The target was bacterial thioredoxin, a small protein that reduces disulfide bonds. The site lay beside its active-site cysteines, on a surface formed mostly by loops and bordered by helices and a strand. The binder was a 123-residue nanobody, numbered sequentially rather than by an antibody scheme. All structures and binding outcomes here were computed, and none was measured.

Target sequence: MSDKIANLTNDTFKSTISSATPTLVDFWAPWCGPCKAIAPILEELATELDGKVKITKVNVDDNDAISAEYGIRAIPTMLLFKGGQLVEQFVGMQPKASLKEKLLAKI

Starting nanobody, the initial lead: QVQLQESGGGLVQAGGSLRLSCAASGRTFLIYATGWFRQAPGKEREFVTAINWISGSTNYADSVKGRFTISRDNAKNTAYLQMNSLKPEDTAVYYCAGTASVTYGSEEDYGYWGQGTQVTVSS

Here is the predicted structure of the unmutated complex.
Amino acid sequence: MSDKIANLTNDTFKSTISSATPTLVDFWAPWCGPCKAIAPILEELATELDGKVKITKVNVDDNDAISAEYGIRAIPTMLLFKGGQLVEQFVGMQPKASLKEKLLAKI
Amino acid sequence: QVQLQESGGGLVQAGGSLRLSCAASGRTFLIYATGWFRQAPGKEREFVTAINWISGSTNYADSVKGRFTISRDNAKNTAYLQMNSLKPEDTAVYYCAGTASVTYGSEEDYGYWGQGTQVTVSS
Repeated sequence: MSDKIANLTNDTFKSTISSATPTLVDFWAPWCGPCKAIAPILEELATELDGKVKITKVNVDDNDAISAEYGIRAIPTMLLFKGGQLVEQFVGMQPKASLKEKLLAKI
Repeated sequence: QVQLQESGGGLVQAGGSLRLSCAASGRTFLIYATGWFRQAPGKEREFVTAINWISGSTNYADSVKGRFTISRDNAKNTAYLQMNSLKPEDTAVYYCAGTASVTYGSEEDYGYWGQGTQVTVSS
């Protein structure tokens, strides 16, 4: 488990996504198999993109206000923010290379 | 929180029909798919069928294909399992389950579970 991936809550979400550093938010749950499968990919990317893209998580069972606001209907779903604005959405499983390429294209 | 409640179970003669309901309440926007599972005495719980809440796509275990039909009513937050041509082998506790996971073909994909309803098929 990496200390580089912050777990966001209702209280910390807005300030975190408003940062100048682009922020990827992974919506997940502990019981979600595909969410667990993508987690190692996100850990690798958190290290590789340190300082370029901030990788974070929101547990949908604990933080339903955020999930409702952004219409999260399926997990894993990742949202990319720049300066508080949603600029990209990734639904479901994502190959590491594809995800990394898309993230770098948006920074 | 998502709450799921099954209803419609009971005793039925072989060859008969029964319709189960799975009513969802609470944070129902977290339900991407609803599944039905069953557990006979002394056996492991097994997948029966699932429906995607958005697309309406369905999947069935081979043992129930052609006899069981899953459906949903989005306005009522309720999924239904129509069971026709029932056999004694269909006797089990039937559980409805819900998930936000993009995969929903196995028990491990489901995070929300009902209490179960007994279905008994007599010969």

## Candidate 1

Aspartate in place of Phe29 (CDR1), with glycine in place of Thr103 and tyrosine in place of Gly111 (both CDR3), was predicted to be deleterious. No reliable pose emerged. In the lead, Phe29 had rested on target Ser67 and Ala68, and Thr103 on target Pro34, while Gly111 grazed target Trp31. Lost packing, or a carboxylate near target Asp64, may have been responsible.

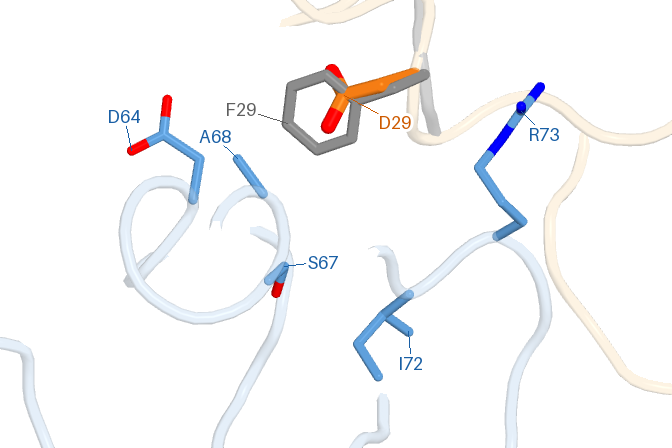
Aspartate in place of Phe29, overlaid on the lead's pose near target Asp64, Ser67 and Arg73, with the old side chain gray, the new one orange and target residues blue. These views use one predicted model apiece and draw its polar contacts as dashes; only those that persist from model to model count as bonds in the text.

## Candidate 2

With lysine in place of Arg27 (CDR1) and phenylalanine in place of Ala100 (CDR3), predicted affinity increased, and this became the current lead. Ala100 had touched only target Ile75. Phe100 kept the backbone hydrogen bond to it and also packed against target Trp31, Val60, Ile72, Arg73 and Ala74. Lys27 retained the salt bridge to target Asp64 but lost the hydrogen bond to the Asp61 backbone. Filling a largely hydrophobic pocket plausibly helped, although neither edit was tested alone.

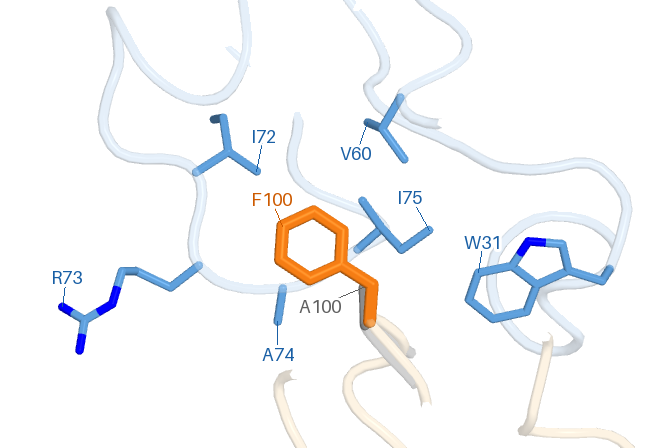
Phenylalanine in place of Ala100, with target Trp31, Val60 and Ile72 to Ile75.

## Candidate 3

Methionine in place of Ser101 (CDR3) was strongly disfavored by the calculation. The serine had sat at the edge of contact with target Trp31, Cys32, Pro34 and Ile75, and the variant could not be placed with confidence. A long side chain may not have fitted so close to the active site.

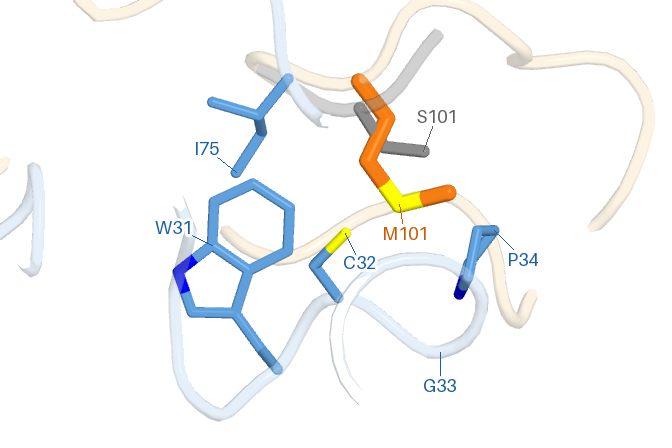
Methionine in place of Ser101, with target Trp31 to Pro34 and Ile75.

## Candidate 4

Phenylalanine in place of Thr99 and aspartate in place of Glu108, both in CDR3, greatly underperformed in silico. Both original residues had only brushed target Trp31, and Glu108 also Gly33. Such light contacts did not explain why the pose became uncertain.

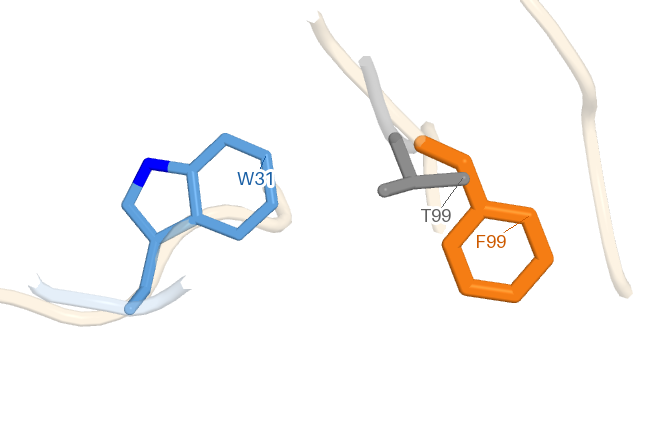
Phenylalanine in place of Thr99, overlaid on the lead's pose beside target Trp31.

## Candidate 5

Leucine in place of Val102, tyrosine in place of Thr103 and alanine in place of Gly111, all in CDR3, were predicted to be beneficial and were carried forward together. Leu102 traded target Pro34 and Gly92 for Pro76 and Val91, keeping Ala74 and its backbone hydrogen bond with Ile75. Where Thr103 had reached only target Pro34, Tyr103 added Pro76 and Met93 and hydrogen-bonded to the Met93 backbone. Binder Ala111 and Ser101 now packed against target Trp31, while binder Tyr112 lost its hold on Trp31 and Asp61. Broader coverage of the nonpolar surface probably outweighed those losses.

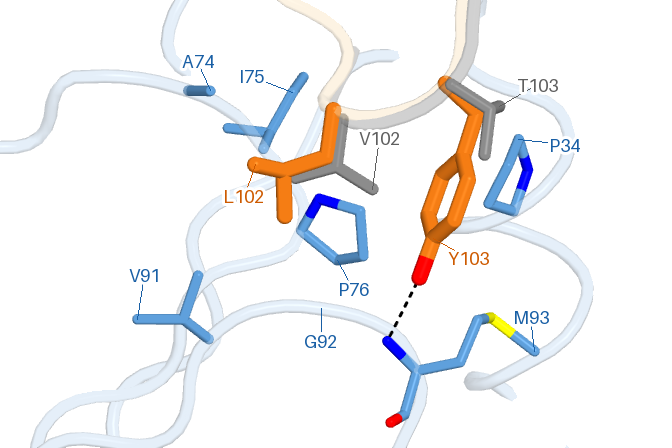
Leucine in place of Val102 and tyrosine in place of Thr103, with target Pro34, Ile75, Pro76, Val91 and Met93.

## Candidate 6

For tyrosine in place of Phe100, phenylalanine in place of Glu108 and tryptophan in place of Ala111, all in CDR3, the predicted effect was strongly negative. No dependable pose was found. All the replaced residues had lain on or near target Trp31, so the larger rings may have crowded it. A hydroxyl may also have been ill suited to the pocket that Phe100 occupied.

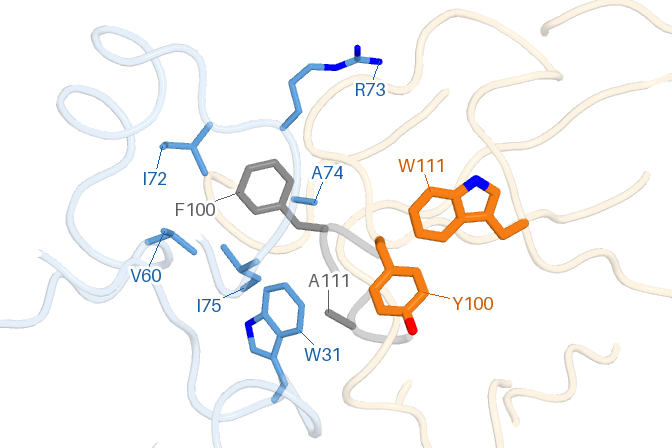
Tyrosine in place of Phe100 and tryptophan in place of Ala111, with target Trp31, Val60 and Ile72 to Ile75.

## Candidate 7

Leucine in place of Phe29 and threonine in place of Tyr32 (CDR1), with asparagine in place of Tyr103 (CDR3), sharply decreased predicted affinity. The binding mode was unresolved. The removed rings had covered target Asp64 and Ala68 (Phe29), Ala74 (Tyr32), and Pro34, Pro76 and Met93 (Tyr103), surfaces that shorter side chains might not reach.

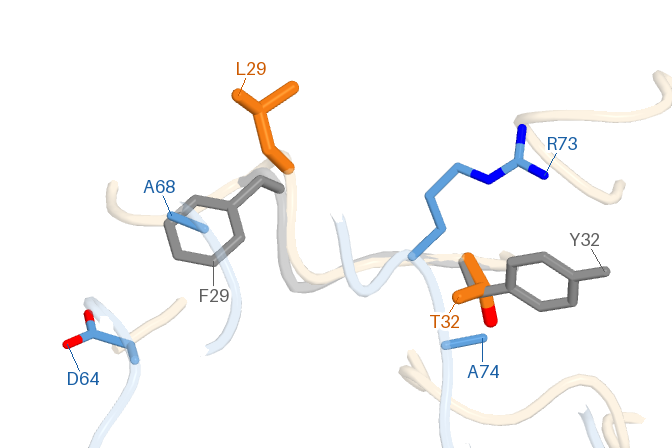
Leucine in place of Phe29 and threonine in place of Tyr32, overlaid on the lead's pose near target Asp64, Ala68, Arg73 and Ala74.

## Candidate 8

Tryptophan in place of Phe29 (CDR1) and leucine in place of Phe100 (CDR3) were predicted to be highly deleterious. The model settled on no clear pose. Leucine may have filled the pocket between target Trp31 and Ile75 less well than a flat ring, or tryptophan may have fitted poorly against target Asp64 and Ala68.

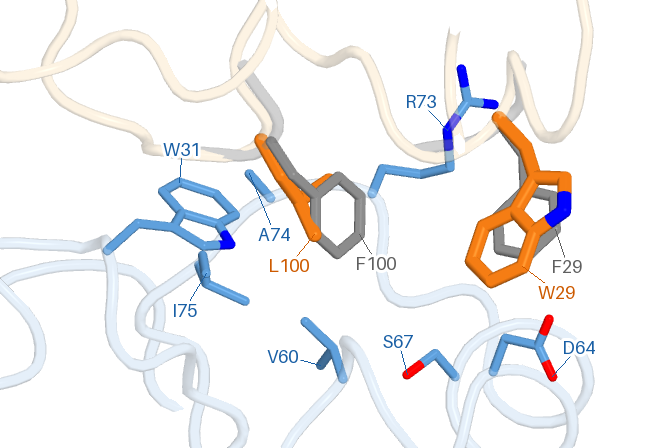
Leucine in place of Phe100 and tryptophan in place of Phe29, with target Trp31, Val60, Asp64, Ser67 and Ile75.

## Candidate 9

Phenylalanine in place of Tyr103 (CDR3) underperformed by a wide margin in silico. Removing only the hydroxyl was enough to leave the pose uncertain. This suggested that the tyrosine's hydrogen bond to the target Met93 backbone mattered, and that a ring against the prolines was insufficient.

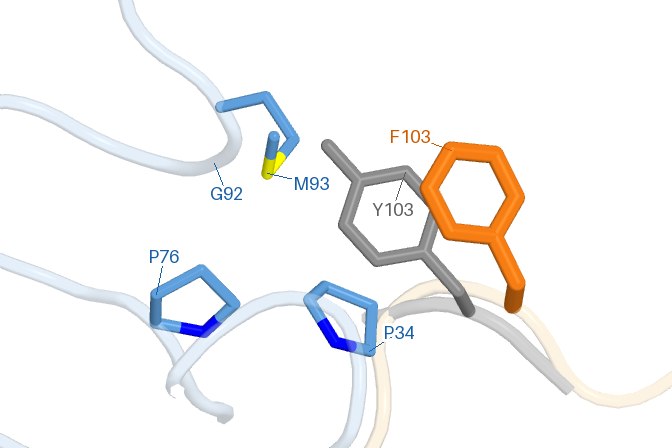
Phenylalanine in place of Tyr103, overlaid on the lead's pose near target Pro34, Pro76, Gly92 and Met93.

## Candidate 10

Predicted affinity fell steeply with threonine in place of Tyr103 (CDR3). Threonine has a hydroxyl but was probably too short to reach target Met93, and no reliable pose resulted. Earlier leads had docked with Thr103, so the dependence on tyrosine may have arisen with the edits at binder positions 102 and 111.

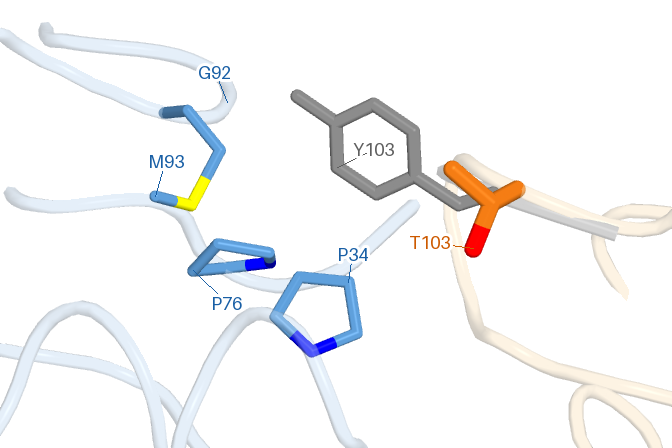
Threonine in place of Tyr103, with target Pro34, Pro76, Gly92 and Met93.

## Candidate 11

The calculation heavily disfavored glutamate in place of Tyr32 (CDR1), combined with arginine in place of Tyr103 and threonine in place of Asp109 (CDR3). The variant lacked a trustworthy pose. Charged side chains were likely poor substitutes for rings lying on target Ala74, Pro34 and Pro76. Asp109 had merely skirted target Trp31.

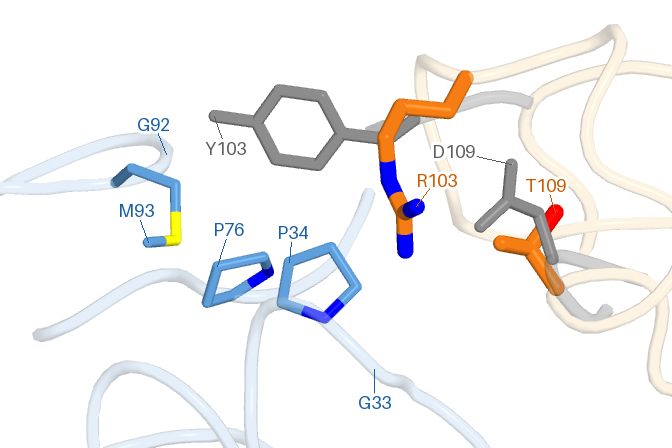
Arginine in place of Tyr103 and threonine in place of Asp109, overlaid on the lead's pose near target Gly33, Pro34, Pro76 and Met93.

## Candidate 12

Valine in place of Thr99 and glycine in place of Ser101, both in CDR3, had a large negative predicted effect. Ser101 had packed against target Trp31, which Thr99 only grazed, and the variant gave no firm pose. Glycine may have removed that support or loosened the loop.

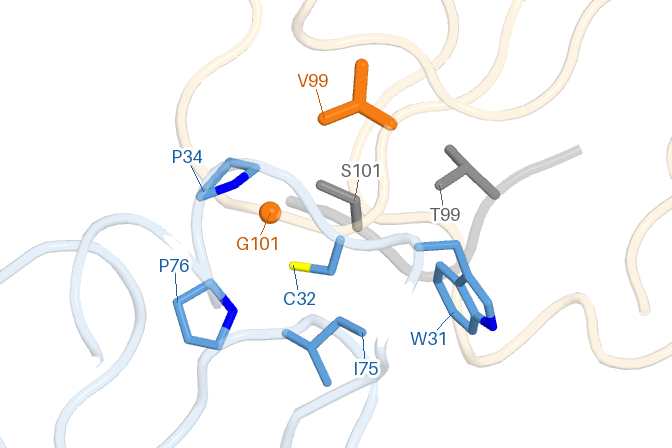
Glycine in place of Ser101 and valine in place of Thr99, with target Trp31, Cys32, Pro34, Ile75 and Pro76.

## Candidate 13

With arginine in place of Lys27 (CDR1) and asparagine in place of Ser101 (CDR3), predicted affinity decreased greatly. Arg27 kept the salt bridge to target Asp64 and recovered the hydrogen bond to the Asp61 backbone, and Asn101 still lay against target Trp31. Binder Tyr103 gained target Gly92, but Leu102 lost its packing on Ile75 and Pro76. Asparagine may have nudged the loop, though these shifts hardly explained so large a drop.

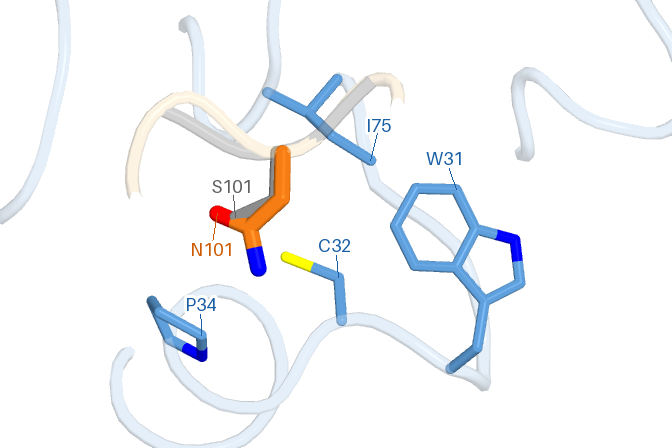
Asparagine in place of Ser101, with target Trp31, Cys32, Pro34 and Ile75.

## Candidate 14

Arginine in place of Tyr32 (CDR1) and leucine in place of Phe100 (CDR3) were strongly disfavored by the calculation. No convincing complex was modelled. Both edits removed rings that had packed on target Ala74, and the new arginine may also have been repelled by target Arg73.

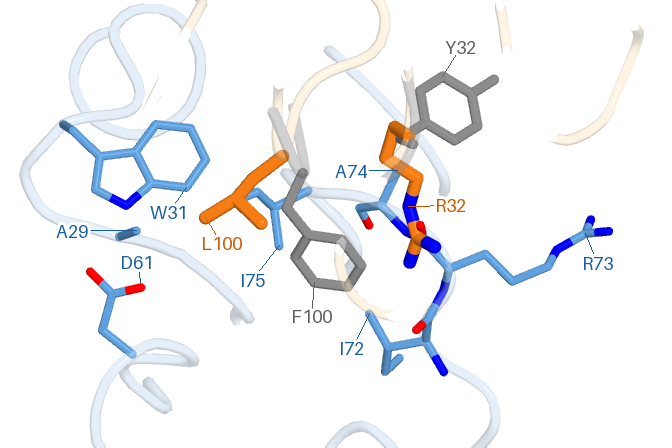
Leucine in place of Phe100 and arginine in place of Tyr32, overlaid on the lead's pose near target Trp31, Asp61 and Ile72 to Ile75.

## Candidate 15

Glycine in place of Tyr32 (CDR1) and glycine in place of Tyr112 (CDR3) were predicted to be very deleterious. Tyr32 had rested on target Ala74, whereas Tyr112 was only marginally in contact with target Trp31 and Asp61. Lost packing or more flexible loops could each have accounted for the ill-defined pose.

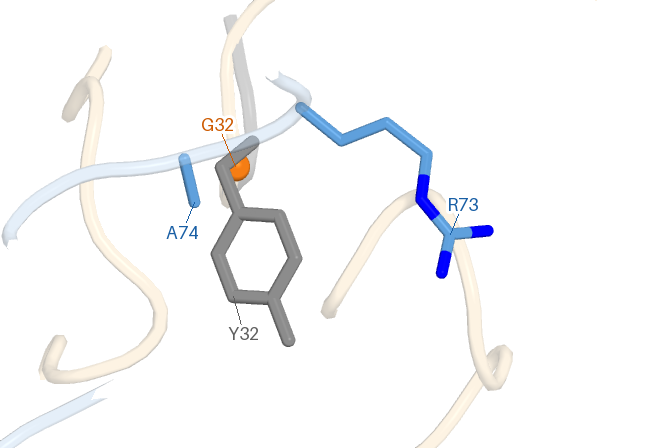
Glycine in place of Tyr32, overlaid on the lead's pose near target Arg73 and Ala74.

## Candidate 16

Serine in place of Thr99, leucine in place of Phe100 and lysine in place of Tyr112, all in CDR3, severely underperformed in silico. The pose was again indeterminate. Thr99 and Tyr112 had been peripheral, so losing the ring between target Trp31 and Ile75 seemed the likeliest cause, although Leu100 was never tested alone.

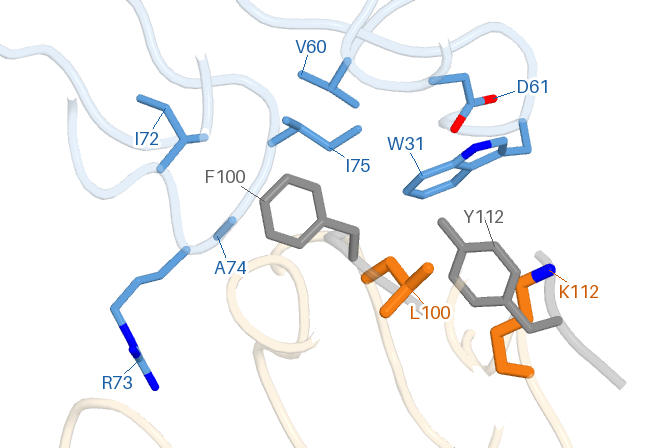
Leucine in place of Phe100 and lysine in place of Tyr112, with target Trp31, Val60, Asp61 and Ile75.

## Candidate 17

With arginine in place of Phe29 (CDR1), predicted affinity increased greatly, and this became the current lead. Phe29 had simply packed on target Asp64 and Ala68. Arg29 formed a salt bridge with Asp64, packed against Ser67 and Ala68, and hydrogen-bonded to Ser67 and the Ile72 backbone, while its own backbone bonded to target Arg73. Binder Lys27 gave up Asp64, Leu102 lost its packing on target Ile75, and Tyr103 gained target Gly92. A long, positively charged hydrogen-bond donor apparently suited this polar patch well enough to offset the nearby charge of Arg73.

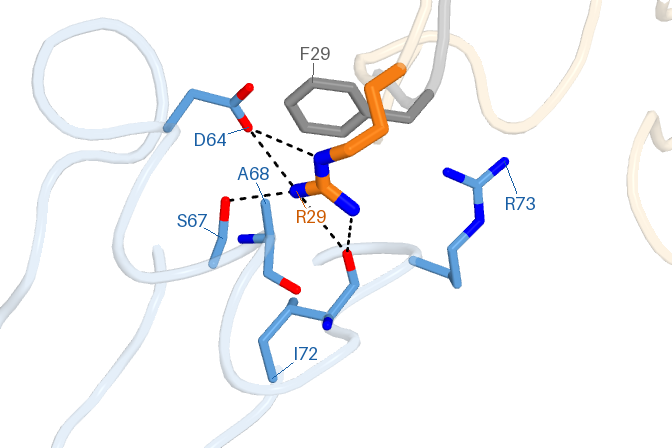
Arginine in place of Phe29, with target Asp64, Ser67, Ala68, Ile72 and Arg73.

## Final design and requirements of the site

Candidate 17 was the best design overall, with a confidently modelled interface and predicted binding far stronger than at the start. It carried Lys27, Arg29, Phe100, Leu102, Tyr103 and Ala111.

Final sequence: QVQLQESGGGLVQAGGSLRLSCAASGKTRLIYATGWFRQAPGKEREFVTAINWISGSTNYADSVKGRFTISRDNAKNTAYLQMNSLKPEDTAVYYCAGTFSLYYGSEEDYAYWGQGTQVTVSS

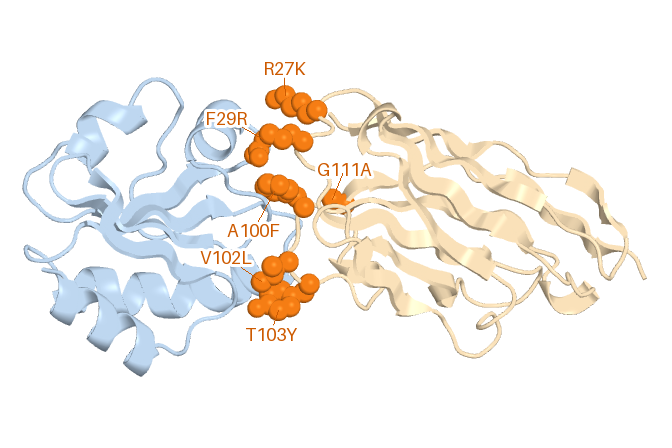
The final complex, with the target pale blue, the binder pale orange and side chains that differ from the start as orange spheres.

The predictions favored a largely hydrophobic CDR3 backed by a polar anchor in CDR1. In CDR3, that meant phenylalanine at position 100 in the pocket by target Trp31, Val60 and Ile75, and an aliphatic residue at 102 against Ala74 and Val91, both making backbone hydrogen bonds with Ile75. Tyrosine at 103 covered the target prolines and bonded to the Met93 backbone, while a small serine at 101 and alanine at 111 lay against Trp31. In CDR1, the predictions favored arginine at 29 for target Asp64 and Ser67, and keeping Tyr32 over Ala74.

The clearest edits to avoid, each disfavored on its own, were methionine in place of Ser101 and phenylalanine or threonine in place of Tyr103. Replacing Phe100 or Tyr32, or adding bulky rings beside target Trp31, was also disfavored, but only ever in combination with other edits.